User: An arginine stands beside a patch of leucines and aromatic rings on the paired amphipathic helix protein of Medicago truncatula. Which mutations help a nanobody fit this surface?

The target is: MKPQKMKRIYANRPVVDYEYVARYVMKVKTRFQHAGHVYSSFLDILQMYRQKEKNLDEVIREVAILFQGHDDLIHEFANFLPLRG

The starting nanobody is: QVQLVESGGGSVQAGGSLRLSCAASGSTSSIKIMGWFRQAPGKEREGVAALDISDGRTYYANSVKGRFTVSLDNAKNTVYLQMNSLKPEDTALYYCAAGRNSDILFALLGLLDYWGQGTQVTVSA

The two are predicted to dock like this:
């Protein structure tokens, strides 16, 4: 029963509250504090999604490329995505 | 296309209550999330509370949980912030903001489409 025991992230995802989001944003800022273009690119991707210039699939793909090598940041980003969509 | 007008700010003693209102007008059907922000002198603007209009979920900063409640009157296109048990550190200019995407990450980052002019809340000891 091991392969499905970790489905909590998508089926019963943790409560995403202000503190969860604030911690994630601070983690991203700190992780790339010496490569500030990474954080600004992350904001640009989100801005383009907000302005409907990118769809959700494009955002997921680009964030994964942008944070390549930082699997924790990529996996935690998934918790903000619409699961019922 | 959307105008946000805050009201209800003022001065109260510590322990008191205030209710802020944010009335939205214009193309309001496009709004998916509304939030409250505050900025004290010399500090960065911070998120206080948000409400996802599509499903009614609410979000709060830890500093206000249990004291502040955000709610929506859909018929009036108005979001409220009920602030109870106010403390001097709650003194700030309070802003209403609204976004066309229902993503709390956008709300926290301040990536919101529409902003009000702010209403002052002052809490004295």
């Amino acid at each position: 029963m091991k392969p499905q025991k970790m489905k909590r992230i998508y089926a019963n995802r943790p409560v995403v509250d202000y503190e969860y989001v604030a911690r994630y944003v601070m983690k991203v800022k700190t992780r790339f504090q010496h490569a500030g273009h990474v954080y600004s690119s992350f904001l640009d991707i989100l801005q383009m999604y907000r302005q409907k210039e990118k769809n959700l699939d494009e955002v997921i793909r680009e964030v994964a490329i942008l944070f390549q090598g930082h699997d924790d940041l990529i996996h935690e980003f998934a918790n903000f995505l619409p699961l019922r969509g | 296309q959307v105008q946000l007008v805050e009201s209800g700010g003022g001065s109260v003693q510590a322990g008191g209550s205030l209710r802020l209102s944010c009335a939205a007008s214009g193309s309001t059907s496009s709004i998916k999330i509304m939030g409250w922000f505050r900025q004290a002198p010399g500090k960065e603007r911070e998120g206080v509370a948000a409400l996802d209009i599509s499903d009614g979920r609410t979000y709060y900063a830890n500093s206000v949980k249990g004291r502040f409640t955000v709610s929506l009157d859909n018929a009036k296109n108005t979001v409220y912030l009920q602030m109870n048990s106010l403390k001097p550190e709650d003194t700030a200019l309070y802003y209403c903001a609204a976004g066309r995407n229902s993503d709390i990450l956008f709300a926290l980052l301040g990536l919101l489409d529409y902003w009000g002019q702010g209403t002052q809340v002052t809490v004295s000891a």

Model: Every structure and outcome here comes from computation, with no experiment behind it. Numbering runs sequentially along each chain, so that arginine is the target's Arg50. Positions 100 to 113 lie in the nanobody's CDR3 loop; other residues are the target's unless stated. Each variant is compared with the template, the best design so far. The starting nanobody has no reliably predicted placement on the target.

User: What does lysine in place of Ile104 do?

Model: It is predicted to be tolerated, with no real gain. The lysine only grazes Val16, and the template stays.

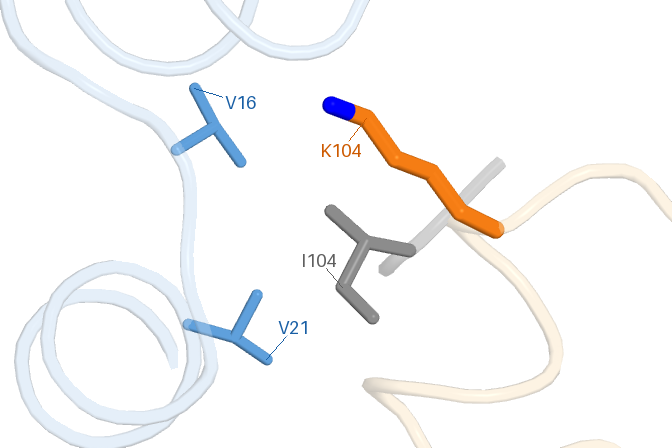
Lysine in place of Ile104 near the target's Val16 and Val21, with the old side chain gray, the new one orange and target residues blue. Throughout, dashed lines are the polar contacts of just the one model drawn; the text follows the consensus of the predictions, so the two can differ.

User: And asparagine in place of Asp103?

Model: This variant scores far above the start and becomes the template. The nanobody now has a defined position, with Asn103 hydrogen bonding to the backbone of Phe80. A neutral amide can donate to a backbone carbonyl, as a charged aspartate cannot, which may explain the gain.

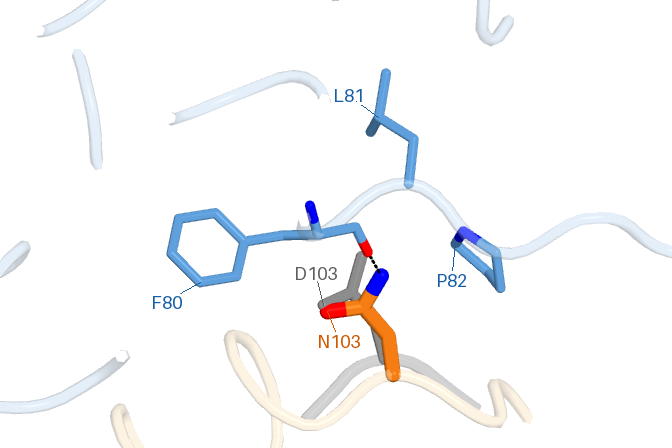
Asparagine in place of Asp103, with the target's Phe80, Leu81 and Pro82.

User: How does serine in place of Asn101 fare?

Model: It is expected to be a weaker binder. Asn101 rests against Arg84, whereas serine, perhaps too short, makes no lasting contact.

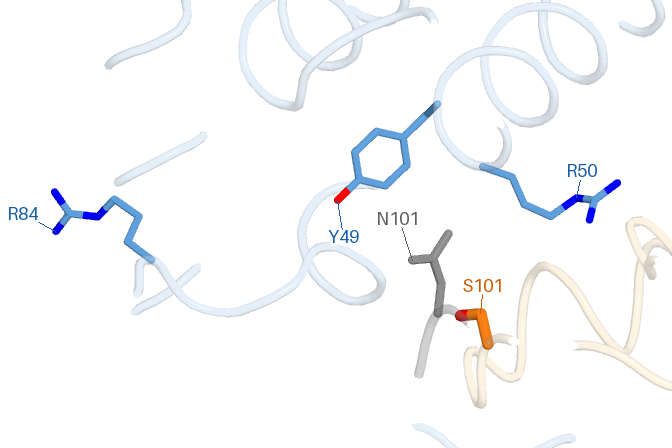
Serine in place of Asn101, with the target's Tyr49, Arg50 and Arg84.

User: What about phenylalanine in place of Leu105?

Model: The mutation is predicted to be damaging. Both side chains meet Val21, Leu46 and Phe80. Leu109 gains Val21, but Ile104 loses Tyr18 and Val21, and Asn101 loses Arg84, suggesting that the ring displaces its neighbors.

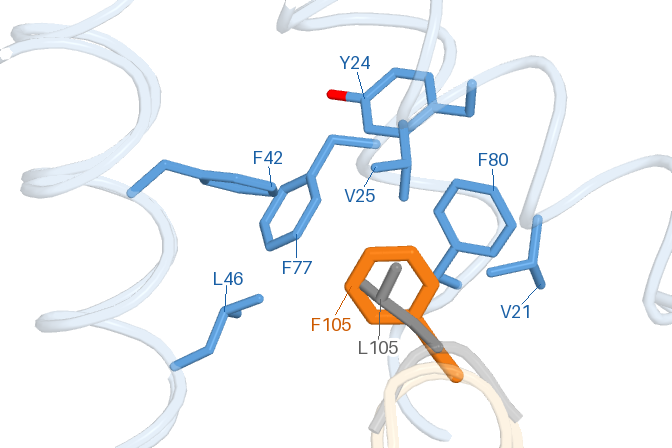
Phenylalanine in place of Leu105, among target residues including Val21, Leu46 and Phe80.

User: Arginine in place of Ala107?

Model: That scores far below the template. Alanine just brushes Tyr18, and with arginine the complex has no dependable arrangement. A long, charged side chain may be hard to accommodate here.

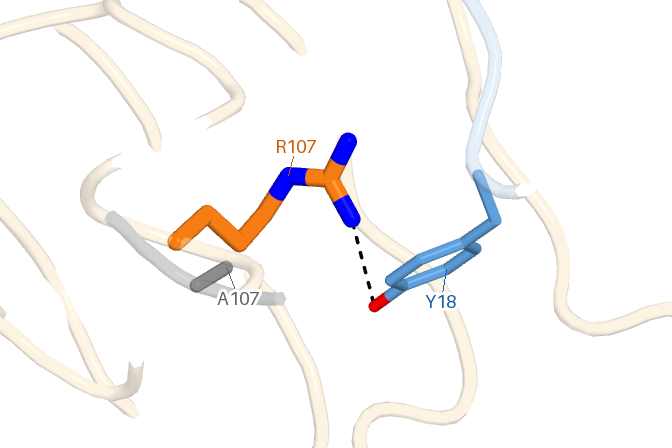
Arginine in place of Ala107, with the target's Tyr18.

User: What happens with glycine in place of Asn103?

Model: A weaker binder is expected. The hydrogen bond to Phe80 disappears, and although Asn101 shifts from Arg84 to Arg50, Leu105 loses Val21. Asparagine apparently offers more than the absence of aspartate's charge.

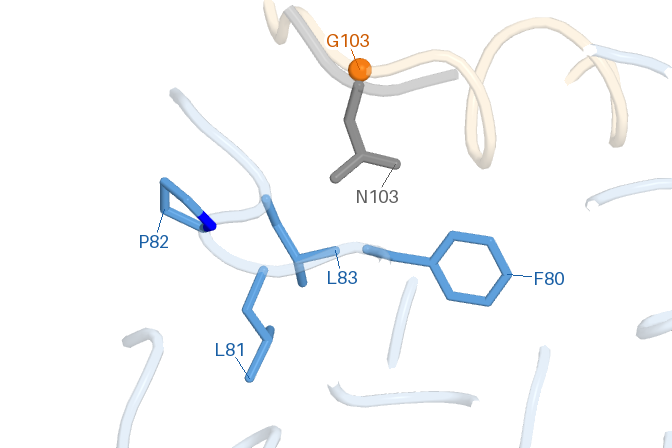
Glycine in place of Asn103, beside the target's Phe80 through Leu83.

User: And tyrosine in place of Leu112?

Model: It scores level with the template, which is kept. Leucine skims Arg50, and tyrosine skims both Arg50 and Tyr18, so the position seems peripheral.

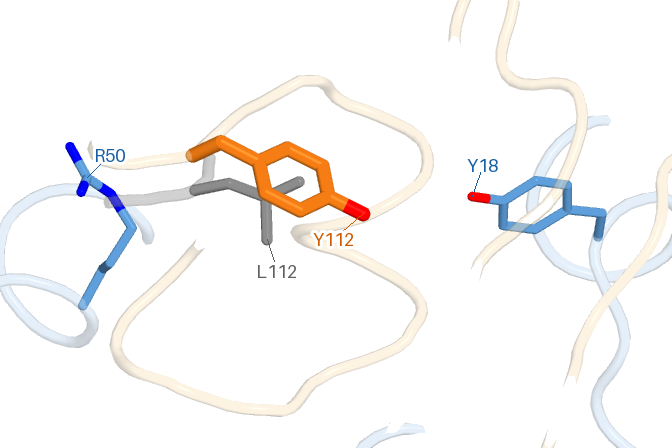
Tyrosine in place of Leu112, with the target's Tyr18 and Arg50.

User: What does glutamate in place of Asp113 do?

Model: It is predicted to be damaging. Glutamate retains the salt bridge to Arg50 and also lies against it, but Arg100 moves away from Arg50 and Asn101 loses Arg84. The extra length may shift the loop, though the contacts give no clear cause.

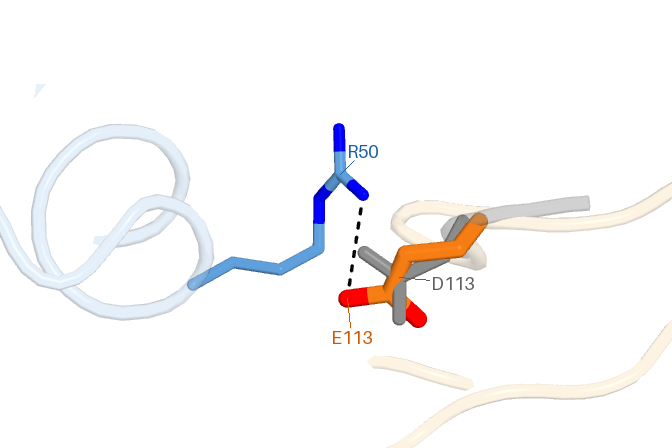
Glutamate in place of Asp113, with the target's Arg50.

User: How about leucine in place of Phe106?

Model: This is expected to be a much stronger binder, and it becomes the template. Leucine meets the same Leu46, Tyr49 and Arg50 as the ring does. Asn101 loses Arg84, while the nanobody's Arg57, in CDR2, gains a hydrogen bond to the backbone of Val16. The smaller side chain may let the whole nanobody settle better.

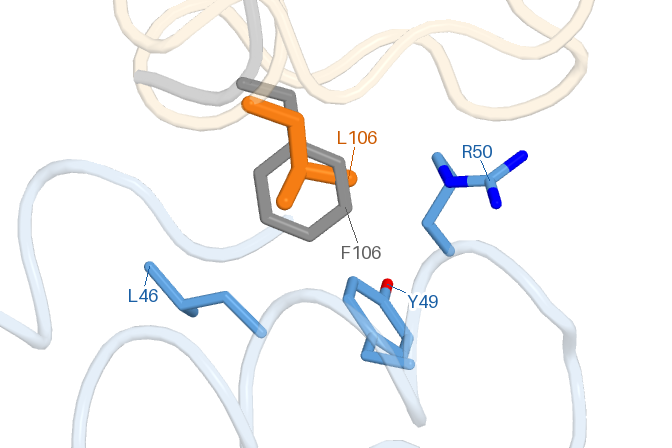
Leucine in place of Phe106, with the target's Leu46, Tyr49 and Arg50.

User: What about tyrosine in place of Leu108 together with methionine in place of Leu112?

Model: The pair is predicted to be advantageous and is carried forward. Tyr108 keeps leucine's contacts with Tyr18, Val21 and Ala22 and extends to Val25, while Met112 still only grazes Arg50. Arg100 gains a hydrogen bond to Arg50's backbone and Ile104 reaches Val16 and Asp17, although Leu105 loses Val21. Broader hydrophobic coverage is a plausible reason, but neither mutation can be credited alone.

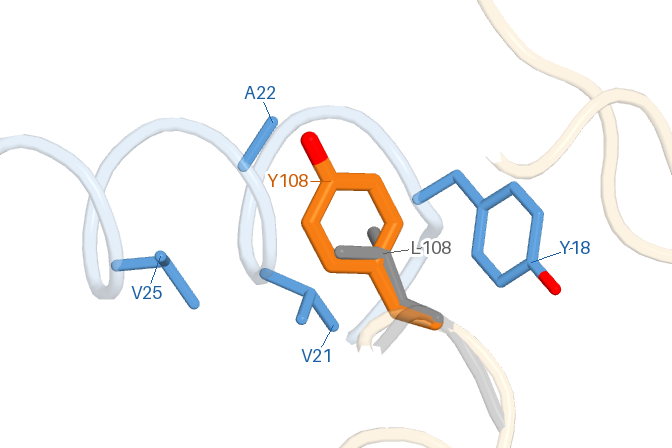
Tyrosine in place of Leu108, with the target's Tyr18, Val21, Ala22 and Val25.

User: And glutamate in place of Ala107 with glutamine in place of Asp113?

Model: Together they score below the template. Glu107 lies against Tyr18 and hydrogen bonds to it. Gln113 trades the Arg50 salt bridge for a hydrogen bond to that residue's backbone, and Arg100 loses its hold on Arg50 and Lys52. The missing charge pair may matter, but the mutations' effects cannot be separated.

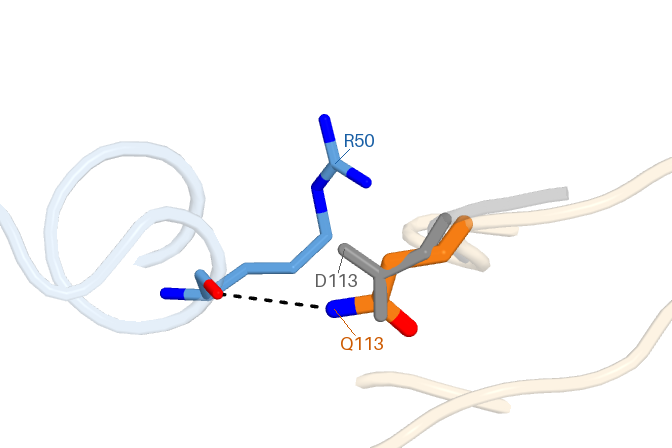
Glutamine in place of Asp113, with the target's Arg50.

User: Phenylalanine in place of Asn103?

Model: The variant is expected to be a weaker binder. The ring nestles against Tyr49, Phe77, Phe80 and Leu81 but cannot make the hydrogen bond to Phe80. Asn101 also loses a hydrogen bond to Tyr49, and Ile104 leaves Val16 and Asp17. Added hydrophobic contact seems a poor exchange for this polar anchor.

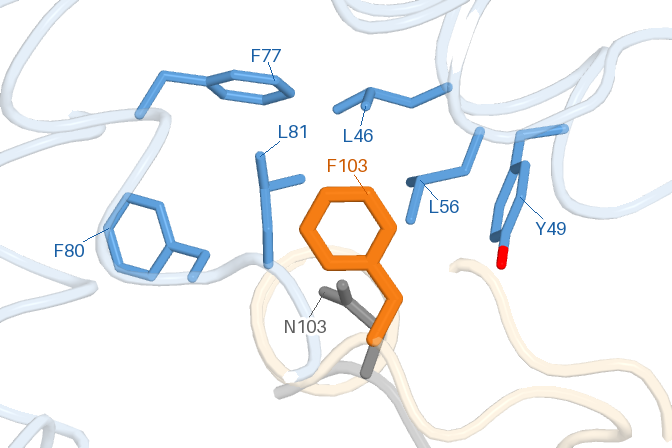
Phenylalanine in place of Asn103, among target residues including Tyr49, Phe77, Phe80 and Leu81.

User: What does proline in place of Leu111 do?

Model: It is predicted to be severely damaging. Leucine's contact with Leu46 gives way to a hydrogen bond from Arg50 to the proline backbone. Arg100 and the nanobody's Arg57 both lose their hydrogen bonds to the target, so the rigid ring probably reshapes the loop.

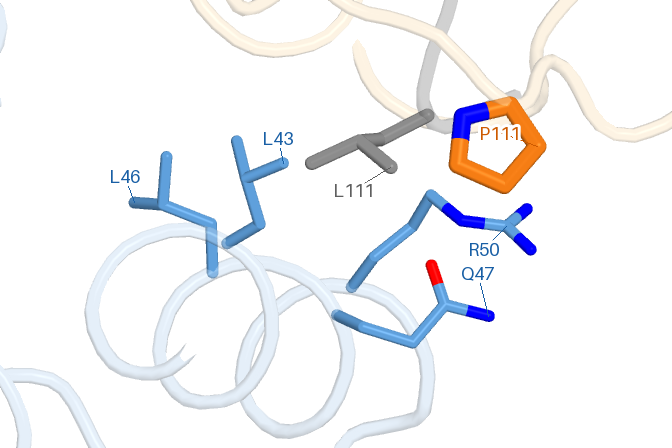
Proline in place of Leu111, with the target's Leu43, Leu46, Gln47 and Arg50.

User: How do leucine in place of the nanobody's Arg57 and arginine in place of Leu106 fare?

Model: They score far below the template. Leu57 loses the bond to Val16. Arg106 hydrogen bonds to Leu46's backbone and still meets Arg50, but gives up leucine's snug fit against Leu46 and Tyr49. A positive charge on a hydrophobic patch beside Arg50 is probably costly, though either mutation could contribute.

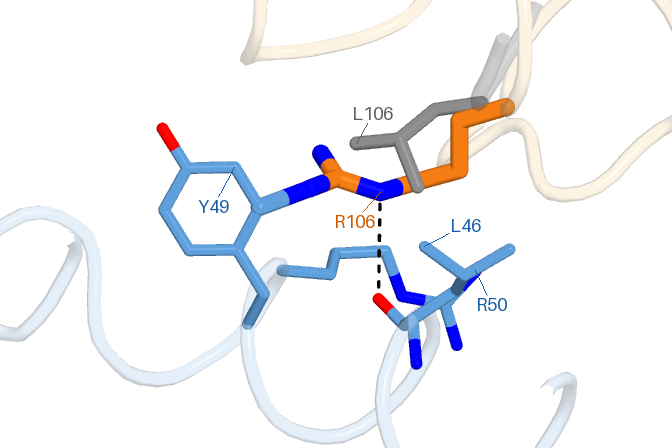
Arginine in place of Leu106, with the target's Leu46, Tyr49 and Arg50.

User: And methionine in place of Tyr108?

Model: A weaker binder is expected. Methionine still covers Tyr18, Val21 and Ala22 but misses Val25, while Asn101 loses Tyr49 and Ile104 loses Val16. This suggests that the broad ring suits this helix face.

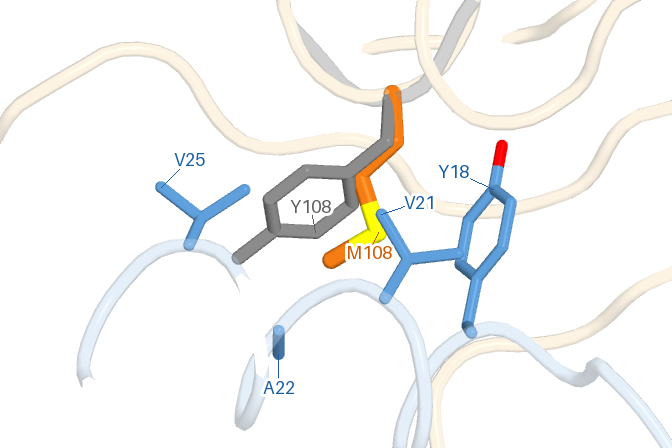
Methionine in place of Tyr108, with the target's Tyr18, Val21, Ala22 and Val25.

User: What about isoleucine in place of the nanobody's Arg57 with tyrosine in place of Asp113?

Model: The combination is predicted to be very damaging. Ile57 has no stable contact, and Tyr113 only brushes Arg50 and Gln51, with no salt bridge. Met112's backbone gains a hydrogen bond to Arg50, but Arg100 loses its own. Again, a loss accompanies removal of the acid, without isolating it.

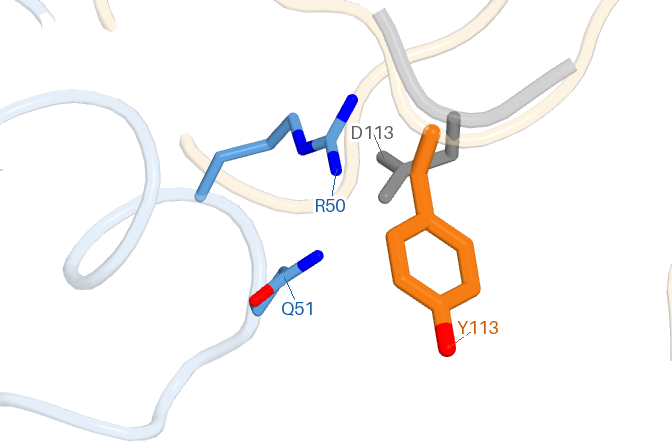
Tyrosine in place of Asp113, with the target's Arg50 and Gln51.

User: Lysine in place of the nanobody's Arg57?

Model: It is predicted to be tolerated, and the template stays. Lysine loses the hydrogen bond to Val16, so that bond looks dispensable, at least while the positive charge remains.

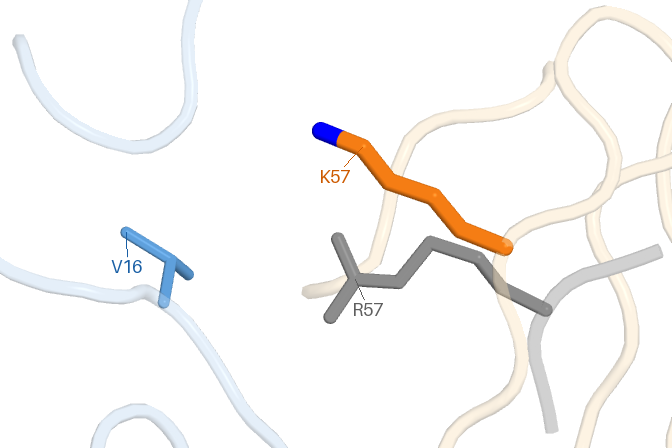
Lysine in place of the nanobody's Arg57, with the target's Val16.

User: And tyrosine in place of the nanobody's Arg57 with phenylalanine in place of Leu105?

Model: This variant scores far below the template. Tyr57 merely grazes Val15 and Val16, without the hydrogen bond. Phe105 adds Val21, Tyr24, Val25 and Phe42 to leucine's Leu46, Phe77 and Phe80, but Leu109 loses Val25. The ring may again crowd its neighbors, though Tyr57 could share the blame.

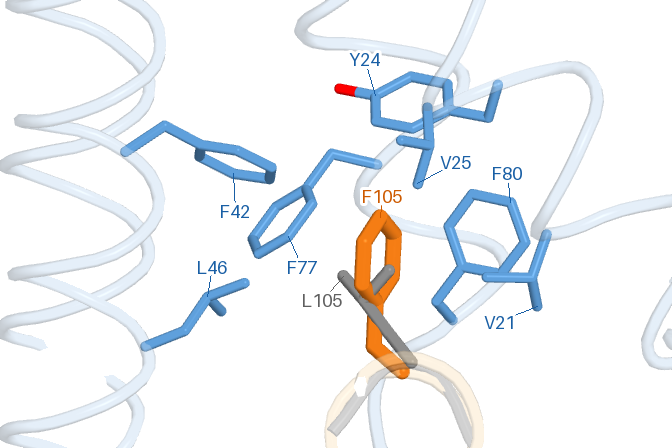
Phenylalanine in place of Leu105, among target residues including Tyr24, Val25, Phe42 and Phe77.

User: Which design is best overall?

Model: The template carrying Asn103, Leu106, Tyr108 and Met112 scores far above the start, with a confidently modelled interface.

Its sequence is: QVQLVESGGGSVQAGGSLRLSCAASGSTSSIKIMGWFRQAPGKEREGVAALDISDGRTYYANSVKGRFTVSLDNAKNTVYLQMNSLKPEDTALYYCAAGRNSNILLAYLGLMDYWGQGTQVTVSA

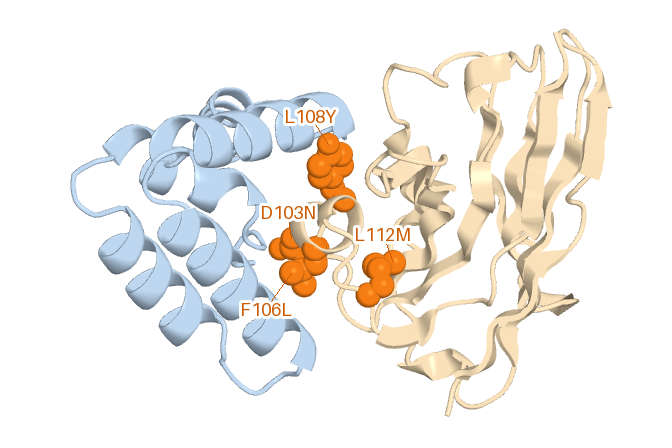
The whole final complex, with the target pale blue, the nanobody pale orange and side chains that differ from the start as orange spheres.

User: What does this target want from a binder?

Model: The predictions favor a hydrophobic CDR3 surface with polar anchors. Leucines at 105, 106, 109 and 111 cover the region around Leu43, Leu46, Tyr49, Phe77 and Phe80, while Ile104 and Tyr108 cover the stretch from Val16 to Val25. The favored anchors are Asn103 at Phe80's backbone, Asn101 at Tyr49 and Asp113 paired with Arg50. Alanine is the best residue tried at 107, while 112 looks permissive and the nanobody's position 57 accepts arginine or lysine.

The predictions disfavor phenylalanine at 103, 105 or 106, arginine at 107, proline at 111 and even a longer acid at 113, and probably a charge at 106. Extra contacts at one position are a poor guide when neighboring residues lose theirs.